Client: The target is a nitroreductase/quinone reductase family protein from Streptosporangium.
Target sequence: MIEKILHMPLQPYREAAYALRVIQTRGRHTGQLRRTPIAVVQLSGAHYLVAPNRQRQWVKNLLASGECYVHGEEKAPSRTFLVEGEEAARVIRTYLSVLDLPFATEAFPFGAGDSLETIVPHTVHTAVFRLEPAEGEGEAAFDPAVEV
Starting minibinder, 69 residues: MKSMYEIIKEAVKYIKNEEEAEAFYMLLKRISKEERKEIKEEVKKELKKVKEKYGDLSKQIEKIEKFLE

Structure prediction before any mutation:
Amino acid sequence: MIEKILHMPLQPYREAAYALRVIQTRGRHTGQLRRTPIAVVQLSGAHYLVAPNRQRQWVKNLLASGECYVHGEEKAPSRTFLVEGEEAARVIRTYLSVLDLPFATEAFPFGAGDSLETIVPHTVHTAVFRLEPAEGEGEAAFDPAVEV
Amino acid sequence: MKSMYEIIKEAVKYIKNEEEAEAFYMLLKRISKEERKEIKEEVKKELKKVKEKYGDLSKQIEKIEKFLE
Repeated sequence: MIEKILHMPLQPYREAAYALRVIQTRGRHTGQLRRTPIAVVQLSGAHYLVAPNRQRQWVKNLLASGECYVHGEEKAPSRTFLVEGEEAARVIRTYLSVLDLPFATEAFPFGAGDSLETIVPHTVHTAVFRLEPAEGEGEAAFDPAVEV
Repeated sequence: MKSMYEIIKEAVKYIKNEEEAEAFYMLLKRISKEERKEIKEEVKKELKKVKEKYGDLSKQIEKIEKFLE
């Protein structure tokens, strides 16, 4: 699956939409690099990863490491920041409305039609990570040529 | 260079977890309705094999099958 996705043209980012990417995380127990296909949401010019809960393996890995590599982006690895509250609620609502994927939307105890006030209390149980380029250009955190 | 819908026909064979099932759905949405119709029968055949091999993905696979109809 991953190799097939990596042979495709990159889906362009659009505001208030998603693009399919492959992220690379470090396993929290093994230190081994793992690749996961995932939707990246762009909202207000920022990029986000979304999960309905914190039990998915890639979520646990990001909570431990605070970084990932986004394949197809030529910069150093991105830092990841767990966000909660209104920022997270806006991102999740956008995700639910644009992904239009019944089994993804069913995983949340709310929907795209709910108010931010309804969604905000759930953000301590969901996972939303803001992606930011690493300061100092990252020394040699990931080498995409080794991992392809 | 392989076309996107040709890559999608091959990618379906490798679905093994929830994230990859979600990604496959996202791939299907990148091609036209006409292109989905063209690959529909082959993709449905492979999805049946995935569902048989990975029973815990049955709900996700059934929703993808419904999207193709």
Every structure and binding outcome we discuss is computed; none has been measured.

Client: Trial 1 pairs two mutations in the binder, E10→D in helix 1 and E18→N in helix 2. Does the pair hurt binding?

Consultant: No, predicted binding is essentially unchanged, so the starting design remains the template. Binder E10 forms a salt bridge with target K4, and binder E18 forms one with target R56. D10 and N18 largely lose those contacts. One possible reason the cost is small is that binder E19 and E22 still pair with R56. Because the mutations come together, one could also be masking the other.

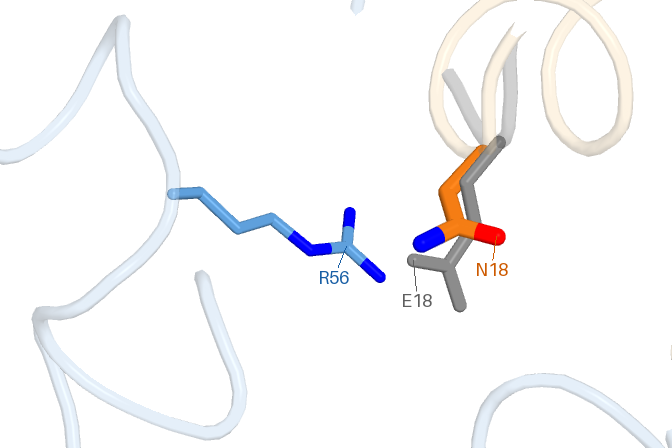
Close-up of E18→N beside target R56, with the old side chain gray, the new one orange and the target blue. Dashes in these pictures mark polar contacts in a single prediction; the text counts only contacts that most of the models share.

Client: Trial 2 makes A21→H and Y25→R together, both in helix 2. What is the binding consequence?

Consultant: Decline, and a large one by prediction; the template stays as it was. In the template, Y25 hydrogen-bonds to the backbone of target D100 and rests against target L101, while A21 only comes near target F103. The variant has no reliably predicted placement, so there are no new contacts to interpret. Both changes add bulk or charge to the helix, but the trial cannot say which one does the damage.

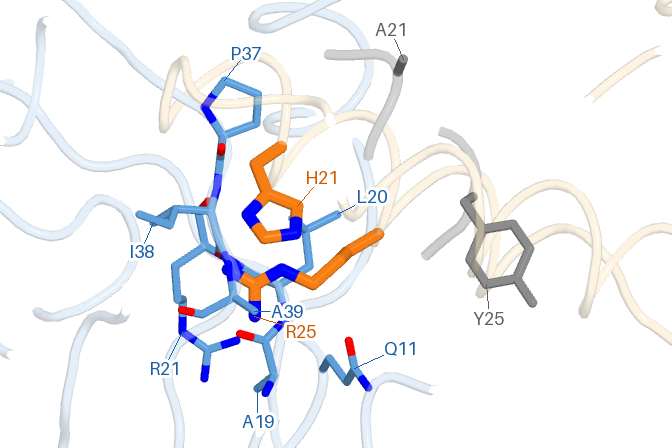
Close-up of Y25→R and A21→H laid onto the earlier design's pose, with target residues including L20, P37 and A39.

Client: Trial 3 is M26→W, also in helix 2. Would it be considered affinity-maturing?

Consultant: No, it is predicted to erode affinity, and the template is kept. M26 sits among target Y18, L20, A39 and L99. W26 keeps all four and adds I38 and L101, so its own contacts grow. Its neighbors pay: Y14 loses K4, I15 loses M1, and Y25 gives up its hydrogen bond to the D100 backbone while picking up F103. The likely reason is size, with the larger ring system disturbing the surrounding fit.

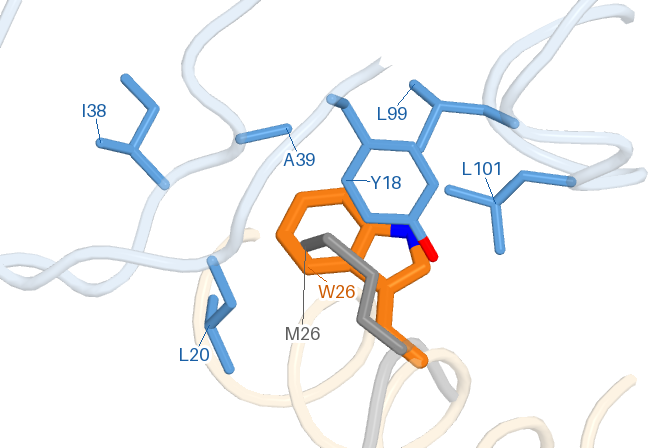
Close-up of M26→W among target Y18, L20, I38, A39, L99 and L101.

Client: Trial 4 joins A23→D and Y25→H in helix 2. Suppose someone swapped in both. Would that be an upgrade?

Consultant: No, a steep predicted downgrade, and the template does not change. A23 lies against target P37, and Y25 contacts D100 and L101. Again the variant's placement is too uncertain to read contacts from. A charged aspartate facing a nonpolar proline is a plausible problem, but this trial alone cannot separate it from the histidine.

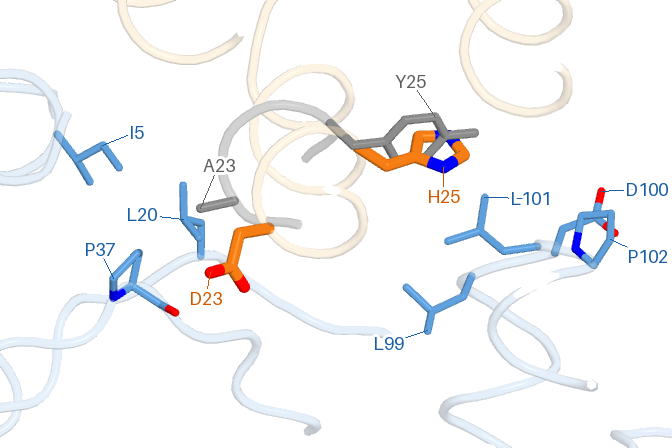
Close-up of A23→D and Y25→H near target residues including L20, P37, D100 and L101.

Client: Trial 5 is L27→Q in helix 2. Does it hurt binding?

Consultant: No, the prediction is about level, so the template stands. L27 touches target M8 and L20. Q27 keeps M8 but loses L20, as might be expected of a more polar side chain on a greasy patch. Binder R30 gains contact with M8, which may offset the loss.

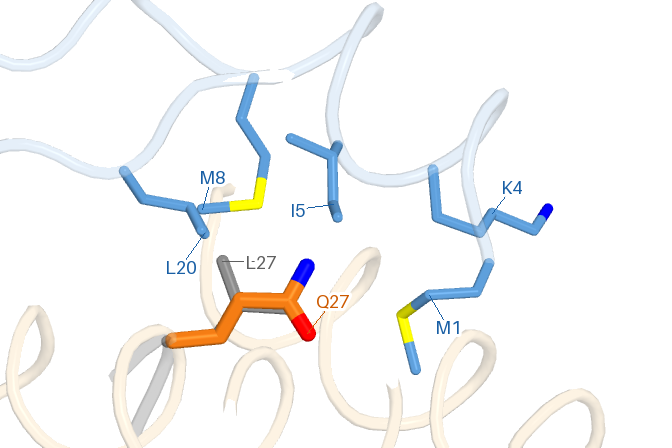
Close-up of L27→Q near target M1, K4, I5, M8 and L20.

Client: Trial 6 takes Y25→H by itself. Describe the binding consequence.

Consultant: Improvement, by prediction, and the template now carries H25. The histidine keeps contact with target L101 but drops the tyrosine's hydrogen bond to the D100 backbone. Binder K29 takes up a hydrogen bond to that same backbone and also reaches L101, as does M26. Against that, M4 loses M8, I15 loses M1 and E22 loses F103. A smaller ring at 25 may leave K29 more room. The result also sheds light on trial 4, which started from the same template: H25 alone is not the culprit there, so suspicion falls on D23 or on the combination.

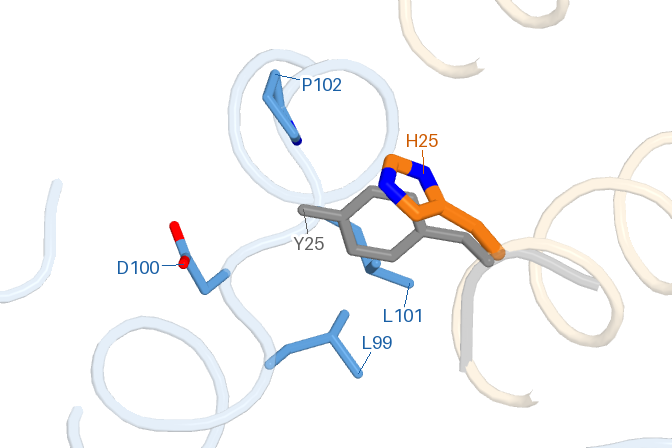
Close-up of Y25→H near target L99, D100, L101 and P102.

Client: Trial 7 is E22→A in helix 2. Is this an affinity-maturing change?

Consultant: No, affinity is predicted to erode, and the H25 design remains the template. E22 makes a salt bridge with target R56. A22 cannot, and touches F103 instead. Elsewhere, E19 loses W58 and K29 loses both its hydrogen bond and its salt bridge with D100, while M4 regains M8 and I15 regains M1. The simplest inference is that removing a negative charge near R56 costs more than the small nonpolar contact returns.

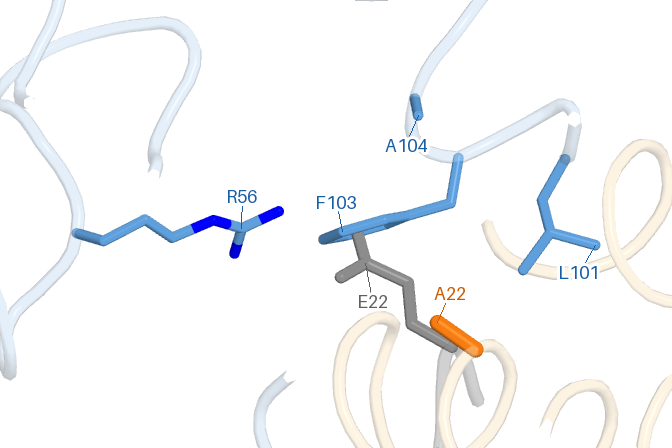
Close-up of E22→A near target R56, L101, F103 and A104.

Client: Trial 8 is I7→L in helix 1. If someone swapped it in, would binding be upgraded?

Consultant: Yes, a predicted upgrade, and L7 joins H25 in the template. I7 touches target K4 and M8; L7 keeps M8 and exchanges K4 for H7. Binder M4 and I8 also gain contact with M8, although K2 now sits near the like-charged K4. Leucine is as nonpolar as isoleucine but branched differently, so shape rather than polarity probably makes the difference.

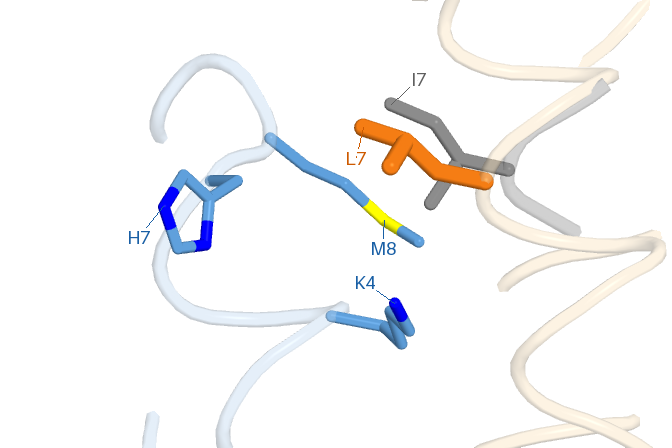
Close-up of I7→L near target K4, H7 and M8.

Client: Trial 9 is A21→V in helix 2. Does it hurt binding?

Consultant: No, predicted binding barely moves, and the template is unchanged. Neither alanine nor valine holds a steady contact with the target at this position. The only listed shift is that neighboring E22 loses target A104. With so little contact here, a modest gain in size has little to act on.

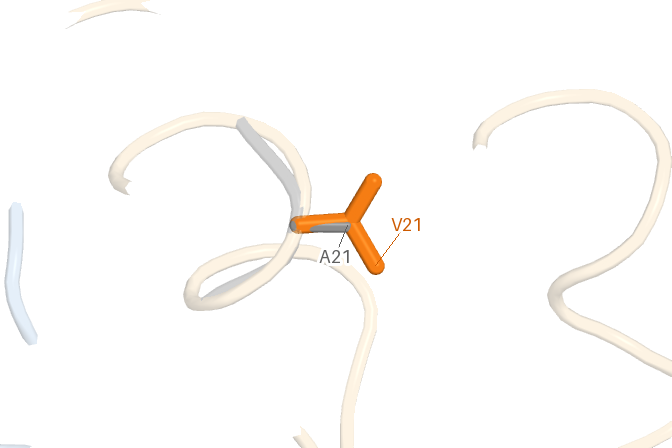
Close-up of A21→V, with no target residue close enough to be drawn.

Client: Trial 10 is E20→V in helix 2. A verdict on the consequence?

Consultant: Decline, and a severe one in the prediction; the template is retained. E20 lies against target M1 and P37. The valine variant has no dependable placement, so its contacts cannot be compared. Those of E20 do not explain the size of the drop either, since it has no salt bridge to lose. All that can be said is that a charged side chain gives way to a nonpolar one.

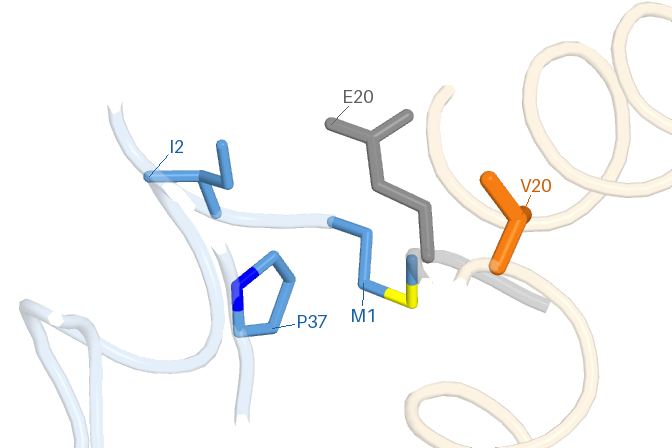
Close-up of E20→V near target M1, I2 and P37.

Client: Trial 11 combines E22→D in helix 2 with K63→Q in helix 4. Would the pair count as affinity-maturing?

Consultant: Yes, the pair is predicted to mature affinity, and the template now holds L7, D22, H25 and Q63. E22 gives up its salt bridge with target R56 and its contact with A104, and D22 touches L101 instead. K63 contacts P102 and pairs with E106; Q63 loses that pairing, keeps P102, and gains F103 along with a hydrogen bond to its backbone. That new bond may help, but neither mutation is tested alone. The pair also complicates trial 7: losing the R56 salt bridge is not always costly, at least when position 22 stays acidic and residue 63 changes too.

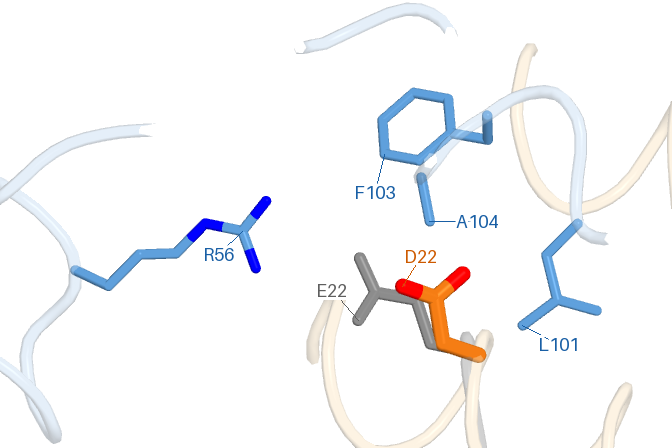
Close-up of E22→D near target R56, L101, F103 and A104.

Client: Trial 12 is L27→W in helix 2. Suppose it were swapped in. An upgrade?

Consultant: No, a large predicted downgrade, so the template holds. L27 touches target I5, M8 and L20. W27 keeps all three and adds K4, yet L7 and I8 both lose M8, and R30 loses its hydrogen bond to the P9 backbone. As with W26, the bulk probably pushes neighbors out of good positions.

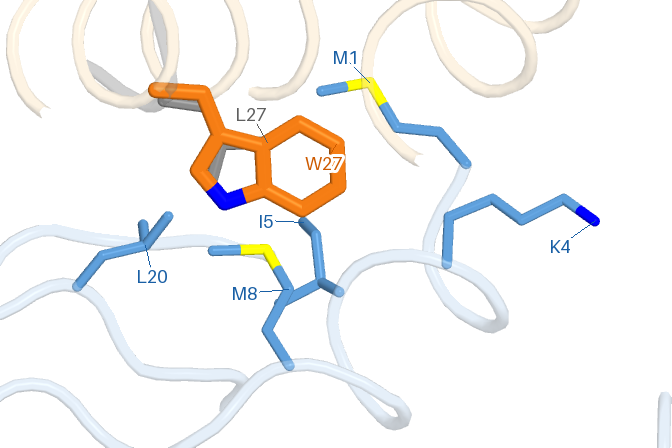
Close-up of L27→W near target M1, K4, I5, M8 and L20.

Client: Trial 13 is R30→L in helix 2. Does it hurt binding?

Consultant: Yes, binding is predicted to worsen, and the template keeps R30. Arginine hydrogen-bonds to the backbone of target P9 and lies along Q11. Leucine keeps Q11 but cannot make the hydrogen bond, which is the likeliest cost. Nearby changes are mixed: D22 and M26 gain F103 and K29 bonds to the L99 backbone, while I8 loses M8, E10 loses some contact with K4, and K2 moves away from K4.

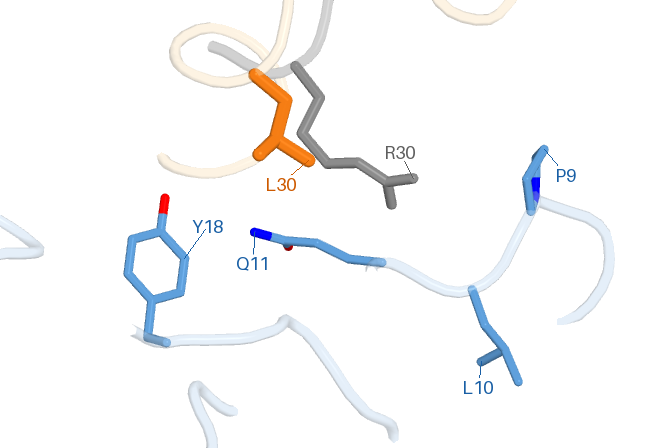
Close-up of R30→L near target P9, L10, Q11 and Y18.

Client: Trial 14 is A11→V in helix 1. The consequence?

Consultant: Decline, predicted to be large, with the template left alone. A11 touches target K4, and V11 touches both K4 and M1. Meanwhile L7 loses H7, I8 loses M8, and K2 is no longer close to K4, though Q63 gains a hydrogen bond to E106. Even a small increase in size may shift helix 1 here.

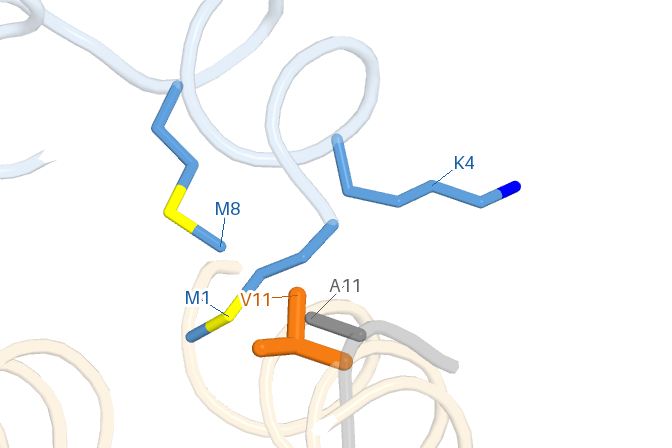
Close-up of A11→V near target M1, K4 and M8.

Client: Trial 15 is F24→Y in helix 2. Is it an affinity-maturing change?

Consultant: No, predicted affinity stays flat, and the template keeps F24. Both side chains rest on target M1, and the only listed loss is some of E10's contact with K4. Tyrosine keeps the aromatic ring, which probably explains why so little changes.

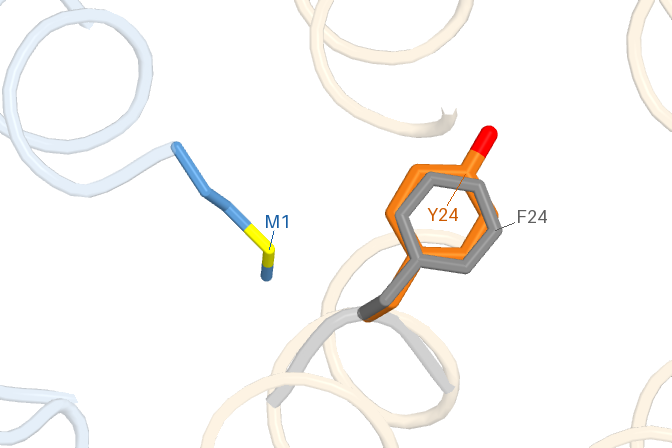
Close-up of F24→Y near target M1.

Client: Trial 16 is K29→F in helix 2. Would swapping it in be an upgrade?

Consultant: No, a predicted downgrade, and K29 stays in the template. The lysine forms a salt bridge with target D100, hydrogen-bonds to its backbone and touches L101. Phenylalanine keeps L101 and adds Y18, but has no charge to offer D100, the probable reason for the loss. D22 gains a salt bridge with R56 and contact with F103, and Y14 gains K4, while L7 loses H7 and I8 loses M8.

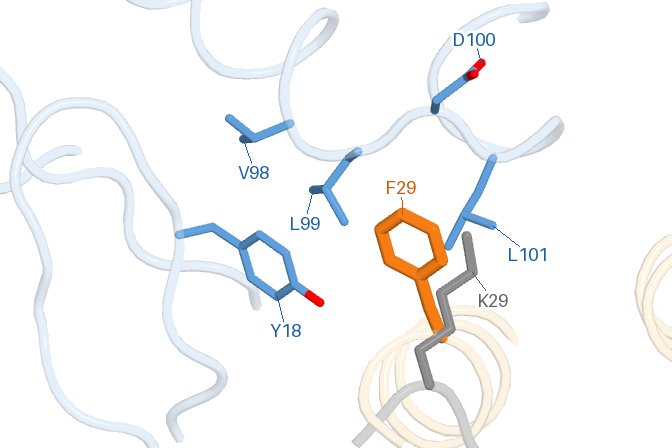
Close-up of K29→F near target Y18, V98, L99, D100 and L101.

Client: Trial 17 is F24→K in helix 2. Does it hurt binding?

Consultant: Yes, badly, according to the prediction, and the template is unchanged. F24 rests on target M1, but the lysine variant has no trustworthy placement to compare. Since tyrosine is tolerated here, the likely problem is replacing an aromatic ring with a flexible positive charge.

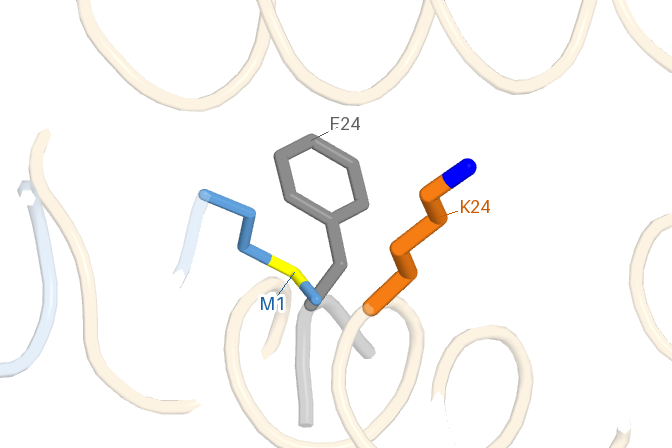
Close-up of F24→K near target M1.

Client: So which design is the overall best?

Consultant: The template carried out of trial 11, with I7→L, E22→D, Y25→H and K63→Q. It is predicted to bind far better than the starting design.
Final sequence: MKSMYELIKEAVKYIKNEEEADAFHMLLKRISKEERKEIKEEVKKELKKVKEKYGDLSKQIEQIEKFLE

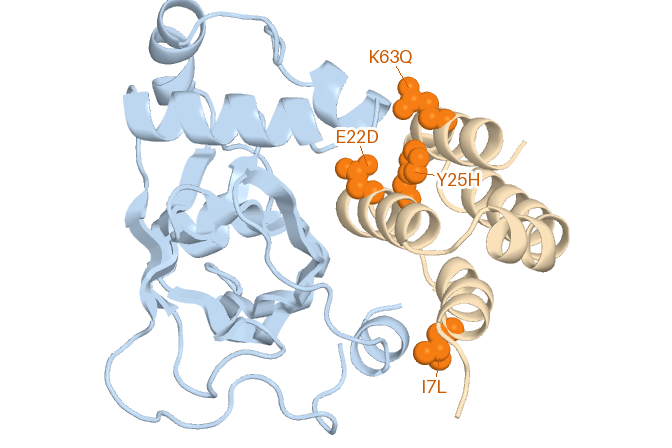
The whole final complex, target pale blue and binder pale orange, with the side chains that differ from the start as orange spheres.

Client: What does this target want from a binder?

Consultant: The predictions favor a well-fitted nonpolar core ringed by matched charges, carried mostly by helix 2 with support from helices 1 and 4. In the core, binder M26 covers target Y18, L20, A39, L99 and L101, and L27 covers I5, M8 and L20. Tryptophan at either position adds contacts yet lowers the prediction, so avoid oversized side chains there. Glutamine at 27 is tolerated in the starting design. Position 7 favors leucine over isoleucine, position 11 favors alanine over valine, and position 24 wants an aromatic ring on target M1, not a lysine.

At the rim, keep K29 for target D100 and R30 for the P9 backbone; a nonpolar replacement weakens the prediction at each. Position 25 favors histidine over tyrosine. Position 22 seems to prefer an acidic residue to alanine, but the benefits of D22 and Q63 remain entangled. Keep E20, though its contacts do not say why. Be wary of aspartate at 23 and of arginine at 25 paired with histidine at 21, since those were tried only in pairs. The broader lesson is that a mutation's own contacts can grow while its neighbors lose theirs, so judge the whole interface.